Replacements in a nanobody against a Nitrosomonas acetyltransferase domain

The target was a GNAT acetyltransferase domain-containing protein from Nitrosomonas cryotolerans: MGMPPFIIRLVNWRDEAHLLRPVREAVFIKEQQIPAELEWDAFDISSLHALALAADGRPIGTARLLSDGHIGRMAVLQEWRGQCFDETTARGNAKQKIPACCD

The starting nanobody, numbered sequentially along its chain, was: QVQLVESGGGVVQTGDSLMLSCTVSGHISSNELVGWFRQTPRKQREFVAAIAVGSDATIYGNSVKGRFTVSRDNAKNMVYLRMNSLKPEDTAVYFCAVGDRRYFNGKDPDYYEYWGQGTQVTVSS

Predicted structure:
């Protein structure tokens, strides 16, 4: 069919922090006013990360996958919300709205 | 297993100060946050403040920033919410809760696993 508006990659912090940081800064630090010392922690290095990229390569979403299986730090830039969330929820088994750009 | 008990609620006047305490029983690690939330009968639970175990980093909700202070006493396993310059709109049931900061950054009540039963604060005009 047509080209997807974005792709999702699983990445390591050491390789892709430069793309992960701006998304989390915009969502958590700027929008939600979370102190930086709570947003950034040592678990970033040991975790796997989902990175959502627009067709032009811009980072638009993140999630953090801890080694124990928990998912956190889910962020989607404001202008991209809705597209990811609605499509994934409608196609999945989940009945609740959860971030569509993660996993 | 973690248990939480709030205390210190009561009836006060506009402009007064009040301190709430949260007694934490059970194991709590450096990965955890202790948060304060409040709820009125017609509204969803509102984030008030949180403090990280270990680092003592704090977060405040916009409606309380500058008036409320969260702190903790590790030796007593207690977390405090000091509420200054109280207003009638601060009237609510106040809850403390524990969540794991590895999974979220402090404001979302859905990530807090353990909750106390709450203490009523009423601010009269």
């Amino acid at each position: 069919m047509g080209m997807p508006p974005f792709i999702i990659r699983l990445v390591n912090w050491r390789d892709e922090a430069h793309l992960l940081r701006p998304v989390r800064e915009a969502v958590f630090i700027k929008e939600q006013q979370i102190p930086a010392e709570l947003e950034w922690d040592a678990f970033d290095i040991s975790s796997l990360h989902a990175l959502a990229l627009a067709a032009d390569g811009r980072p638009i979403g993140t999630a953090r996958l801890l080694s124990d299986g928990h998912i956190g730090r889910m962020a989607v830039l404001q202008e991209w919300r809705g597209q990811c969330f609605d499509e994934t929820t409608a196609r999945g088994n989940a009945k609740q709205k959860i971030p569509a750009c993660c996993d | 297993q973690v248990q939480l008990v709030e205390s210190g609620g009561g009836v006060v006047q506009t402009g007064d100060s009040l301190m709430l305490s949260c007694t934490v029983s059970g194991h709590i690690s450096s990965n955890e946050l202790v948060g304060w939330f409040r709820q009125t009968p017609r509204k969803q639970r509102e984030f008030v403040a949180a403090i990280a175990v270990g680092s003592d980093a704090t977060i405040y909700g916009n409606s309380v920033k500058g008036r409320f202070t969260v702190s903790r006493d590790n030796a007593k396993n207690m977390v405090y919410l000091r509420m200054n310059s109280l207003k009638p709109e601060d009237t609510a049931v106040y809850f403390c809760a524990v969540g794991d900061r590895r999974y979220f950054n402090g404001k979302d009540p859905d990530y807090y696993e353990y909750w106390g039963q709450g203490t009523q604060v009423t601010v009269s005009s």

All structures and binding outcomes here came from prediction, not measurement.

The first candidate, N31D+I59M+F104S, was predicted to leave binding about the same. The binder's Asp31 in CDR1 only grazed target Phe43, as asparagine had, and Met59 in CDR2 took over isoleucine's hydrophobic packing on target Pro35 and Leu38. In CDR3, Ser104 lacked phenylalanine's backbone hydrogen bond to target Arg73. The starting design remained the parent sequence.

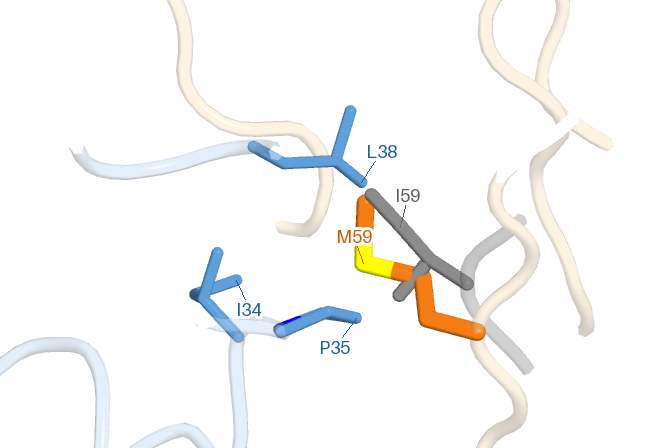
I59M beside target Ile34, Pro35 and Leu38, with the old side chain gray, the new one orange and target residues blue. Throughout, dashed lines are the polar contacts of just the one model drawn; some don't hold up in repeat predictions, and the text doesn't count them.

N105G+K107F+D108P, all in CDR3, also left predicted binding essentially unchanged and was set aside. The binder's Gly105 gave up asparagine's packing on target Ile34 and hydrogen bond to Glu39. Phe107 packed on target Gln32 and Ile34 without lysine's hydrogen bond, and position 108 made no lasting contact either way. The lost bonds may have contributed little.

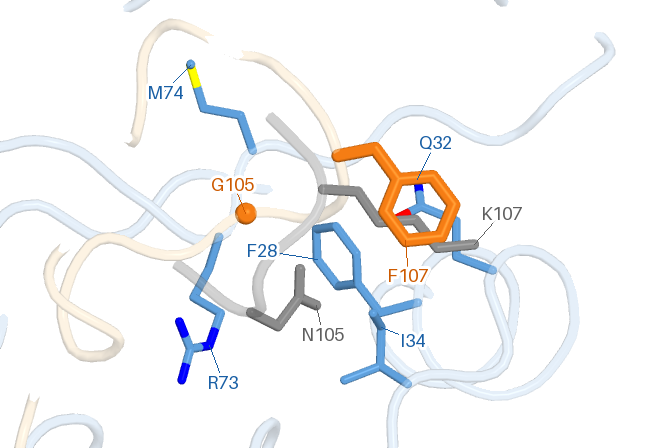
N105G+K107F near target Gln32, Ile34 and Arg73, with the old binder superimposed on the new pose.

A57F+Y103D was predicted to diminish binding and was dropped. In the parent sequence, Ala57 of CDR2 lay against target Glu37 and Leu38, while Tyr103 of CDR3 packed on target Leu66 and His70 and hydrogen-bonded to Asp68. Aspartate might be repelled by Asp68, but the candidate had no reliable pose to support that inference.

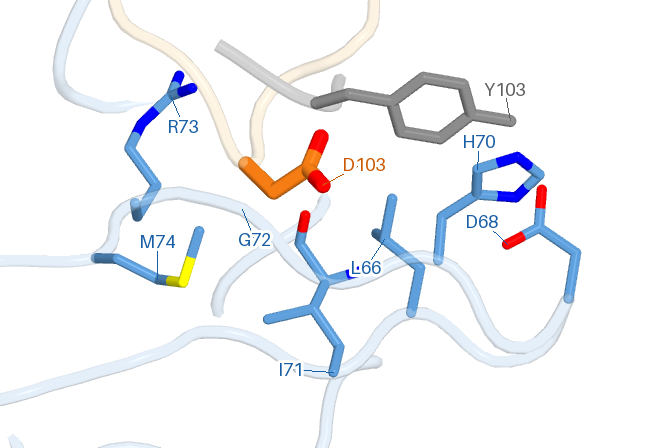
Y103D near target Leu66, Asp68 and His70, with the variant superimposed on the earlier pose.

With R102Y+N105G, predicted binding fell, and the parent sequence stayed. The binder's Arg102 in CDR3 had packed on target Phe43 and made a backbone hydrogen bond to Arg64. Gly105 had been tolerated earlier, casting suspicion on the tyrosine, though an uncertain pose left the cause open.

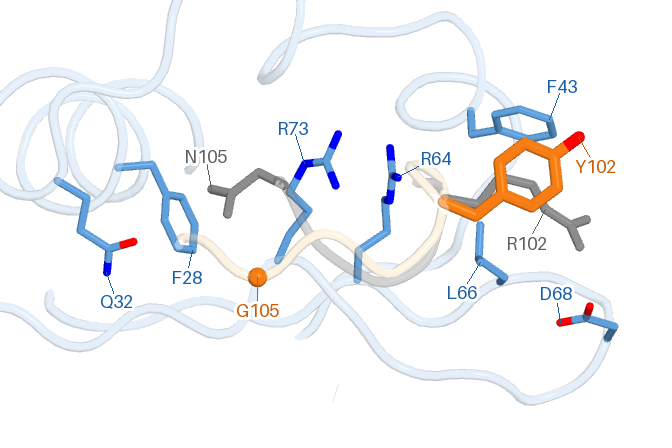
R102Y+N105G near target Phe28, Phe43 and Arg64.

The single replacement F104L was predicted to boost binding greatly. The binder's Leu104 kept the backbone hydrogen bond to target Arg73 and added one between the two main chains. Elsewhere, binder Ala52 and Arg101 gained packing on target Leu38, and framework Lys65 hydrogen-bonded to target Gln33. Binder Asn105 left target Ile34 and Glu39 for the backbone of Arg73 and Met74, and binder Lys107 also left Ile34. Leucine's shape probably let the loop settle more closely. This candidate became the parent sequence.

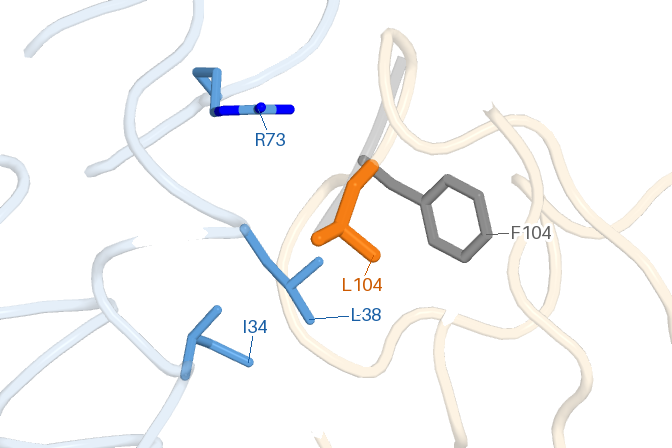
F104L with target Ile34, Leu38 and Arg73.

Y103S+N105R+G106F was predicted to diminish binding sharply and was discarded. It removed the binder's Tyr103 ring and put bulky side chains where Asn105 had bonded to the target backbone and Gly106 had skimmed target Phe28, Gln32 and Ile34. No dependable pose emerged to separate these effects.

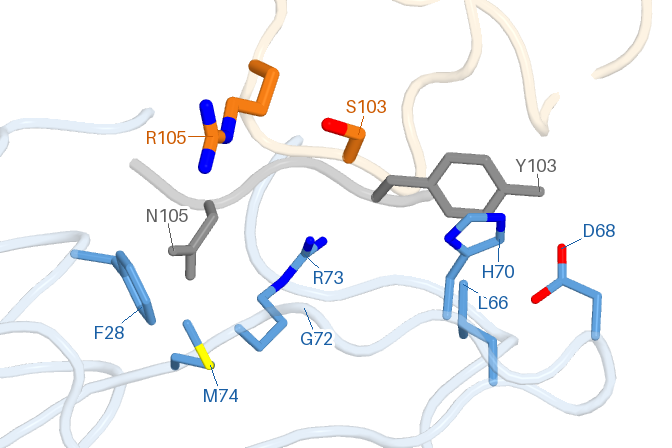
Y103S+N105R+G106F, showing positions 103 and 105 near target Asp68, His70 and Met74.

N105S alone diminished predicted binding, so the parent sequence stood. The binder's serine kept asparagine's hydrogen bonds to the backbone of target Arg73 and Met74, and packed on both residues. These contacts did not explain the decline.

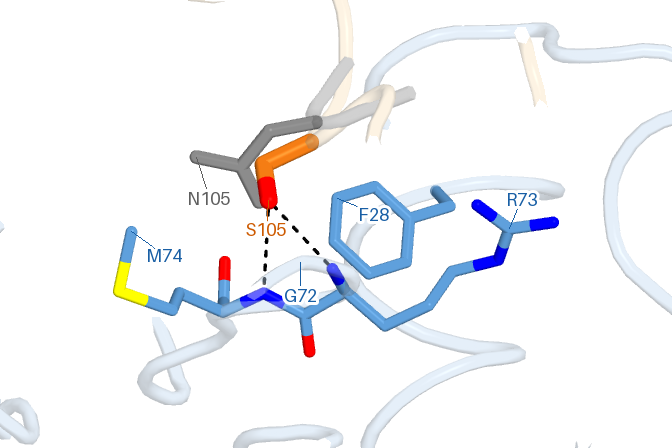
N105S beside target Phe28, Arg73 and Met74.

For R102H+Y103G, the prediction was diminished binding, and neither replacement was kept. The binder's His102 retained arginine's contacts and added a hydrogen bond to target Asp41. Gly103, having no side chain, lost tyrosine's packing on target Leu66, Asp68 and His70 and its bond to Asp68, which seemed the likelier cost.

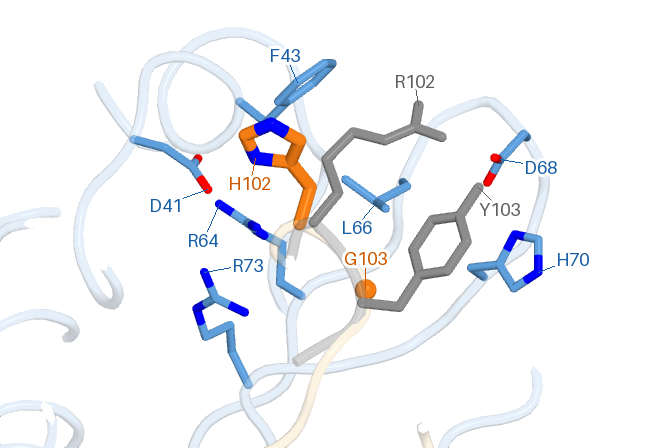
R102H+Y103G near target Asp41, Phe43, Asp68 and His70.

G106L was predicted to diminish binding severely and was rejected. The binder's new leucine packed on target Ile34 and Leu38, but binder Ala52 and Arg101 both lost their hold on Leu38. A hydrophobic side chain looked well matched to this patch, yet it may have crowded its neighbours or denied the loop a bend that glycine allows.

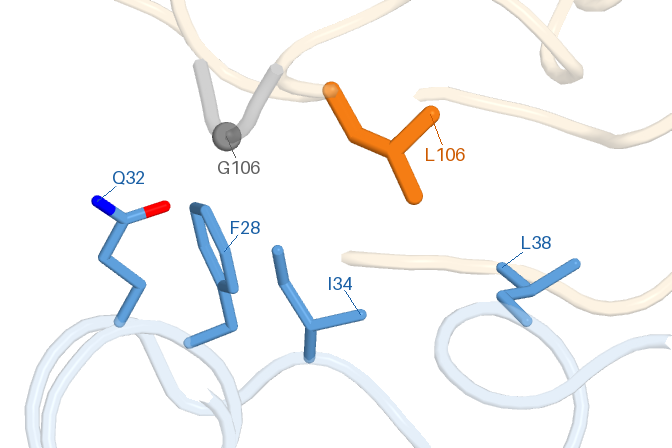
G106L among target Phe28, Gln32, Ile34 and Leu38.

Predicted binding also dropped with A57L+G106S+K107M, leaving the parent sequence in place. The binder's Leu57 lost alanine's contact with target Glu37, and binder Ile59 came off target Pro35. Ser106 only brushed target Ile34, while Met107 packed on target Gln32 without lysine's hydrogen bonds. Any of the three could have contributed.

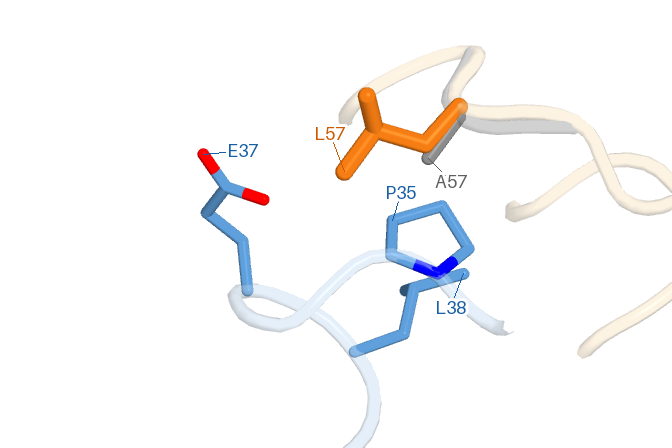
A57L near target Pro35, Glu37 and Leu38, with the old binder superimposed on the new pose.

L33I+R101K+N105S was predicted to boost binding and became the parent sequence. The binder's Ile33 in CDR1 stayed marginal to target Leu38, and Lys101 preserved arginine's packing on Leu38 and backbone bond to target Arg73. Ser105 kept its bonds to the target backbone and now also packed on target Phe28. Binder Lys107 regained target Ile34 and binder Tyr111 reached target Gly72, although binder Ala52 left Leu38. Since N105S alone had been unfavorable, the gain apparently depended on its companions.

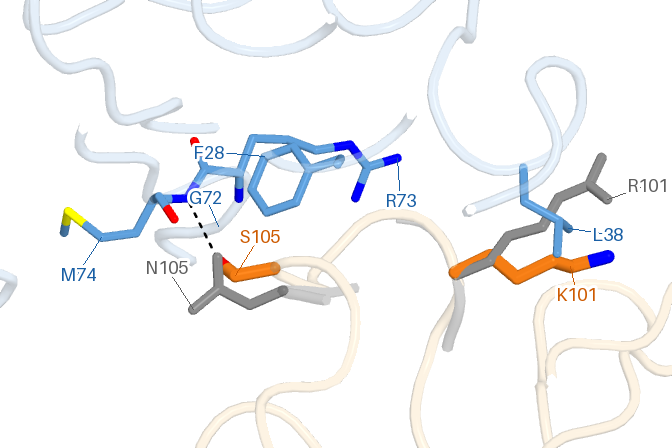
R101K+N105S near target Phe28, Leu38, Arg73 and Met74.

L104I+Y111I brought a large predicted loss of binding and was not retained. The binder's Ile104 lost the main-chain pairing with target Arg73, neighbouring Ser105 lost its bond to that residue, and Ile111 gave up tyrosine's contact with target Gly72. Isoleucine branches closer to the backbone than leucine and may have distorted the loop, though its effect was not isolated.

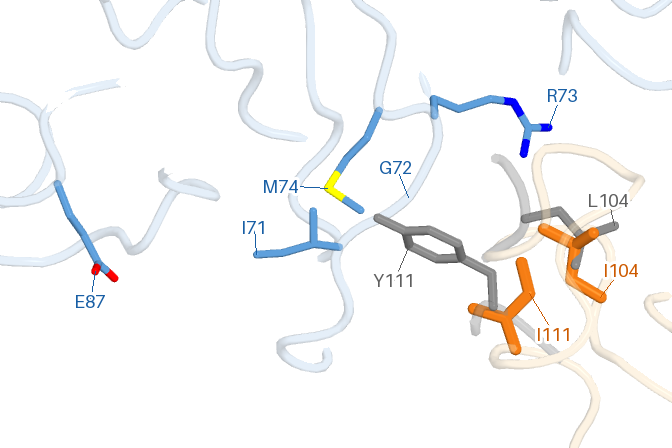
L104I+Y111I near target Gly72, Arg73 and Met74.

A52M+I59Y+S105Y was predicted to diminish binding greatly, and the parent sequence held. In the binder's CDR2, Met52 gained packing on target Glu37 and Leu38 and Tyr59 kept isoleucine's partners, but Ala57 lost Leu38. Tyr105 packed on target Phe28, Gly72, Arg73 and Met74 without serine's hydrogen bonds. Added bulk apparently could not substitute for those bonds.

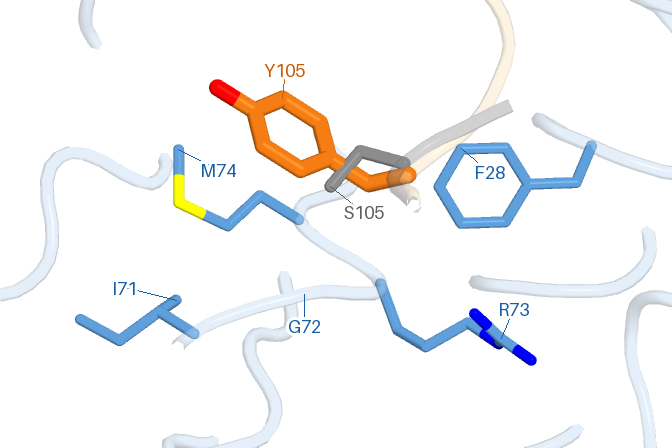
S105Y against target Phe28, Gly72, Arg73 and Met74.

R102K+K107V boosted predicted binding, and both replacements entered the parent sequence. The binder's Lys102 kept arginine's contacts with target Phe43 and Arg64 and added packing on Leu66, perhaps through its slender, flexible chain. Val107 lost one of lysine's hydrogen bonds but kept the backbone bond to target Gln32 and the packing on Gln32 and Ile34. Binder Ala52 returned to target Leu38. Neither replacement could be credited separately.

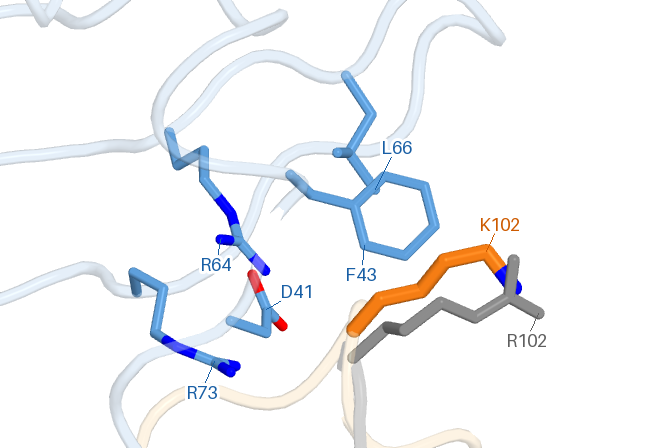
R102K near target Phe43, Arg64 and Leu66.

K102W+Y103T was predicted to diminish binding steeply and was passed over. The binder's Trp102 exchanged target Leu66 for Asp41, while Thr103 held only target His70, presumably being too short to cover Leu66 or bond to Asp68. Binder Val107 also slipped off target Ile34.

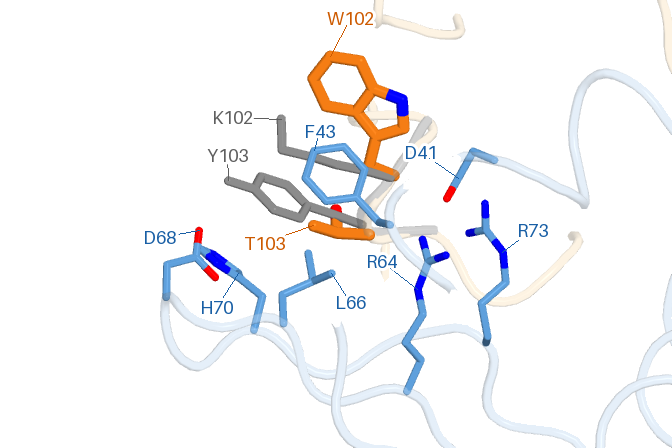
K102W+Y103T near target Phe43, Leu66, Asp68 and His70.

With I33V+Y103H+L104Y, predicted binding was greatly diminished, and the parent sequence stayed. The binder's Val33 remained peripheral, and His103 preserved most of tyrosine's contacts, including the bond to target Asp68. Tyr104 packed on target Ile34 and Leu38 but lost the main-chain pairing with Arg73. As with Phe104, a ring here may have kept the backbones apart.

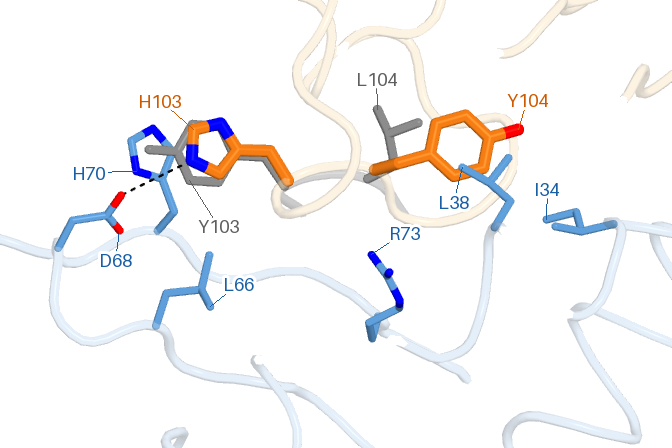
Y103H+L104Y near target Ile34, Leu38, Asp68 and Arg73.

L104Q was predicted to diminish binding sharply and was dropped. The binder's Gln104 lost the main-chain pairing with target Arg73, and Ser105 lost its bonds to the backbone of target Arg73 and Met74. Glutamine is near leucine in size but polar, so hydrophobic character as well as shape probably helped seat the loop.

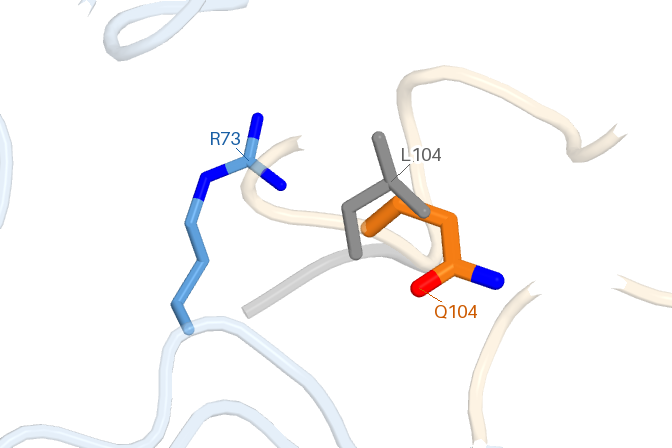
L104Q beside target Arg73.

The best design carried L33I+R101K+R102K+F104L+N105S+K107V. It had a confidently modelled interface and was predicted to bind far better than the start: QVQLVESGGGVVQTGDSLMLSCTVSGHISSNEIVGWFRQTPRKQREFVAAIAVGSDATIYGNSVKGRFTVSRDNAKNMVYLRMNSLKPEDTAVYFCAVGDKKYLSGVDPDYYEYWGQGTQVTVSS

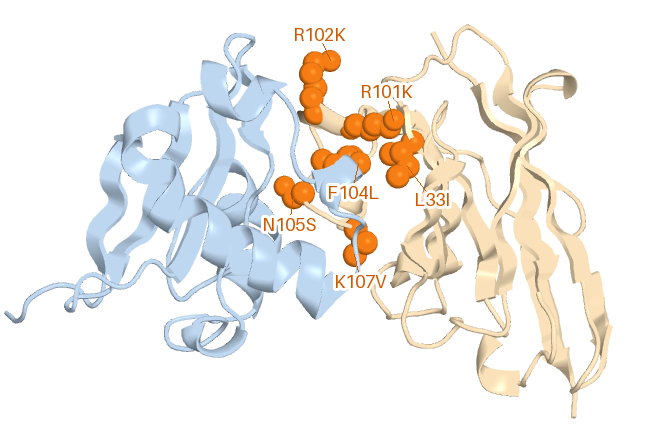
The final complex, with the target pale blue, the binder pale orange and side chains that differ from the start as orange spheres.

Overall, the predictions favored a CDR3 hydrogen-bonded along target Arg73 and Met74. Leucine at binder position 104 had the clearest support, together with glycine at 106 and a small hydrogen-bonding residue at 105, where the choice between serine and asparagine depended on context. They also favored Tyr103 against target Leu66, Asp68 and His70, and long, flexible, positive side chains at binder positions 101 and 102, against target Leu38 and Phe43 respectively. Compact hydrophobic residues at binder positions 52, 57, 59 and 107 suited the target's Ile34, Pro35 and Leu38 patch, while binder Lys65 and Tyr111 reached target Gln33 and Gly72.

The predictions disfavored polar glutamine at binder position 104 and leucine at 106. On weaker evidence from combined replacements, they also disfavored losing Tyr103, rings at 102, isoleucine or tyrosine at 104, and bulk at 52, 57 or 105. Extra packing was not favored when it came at the expense of the backbone hydrogen bonds.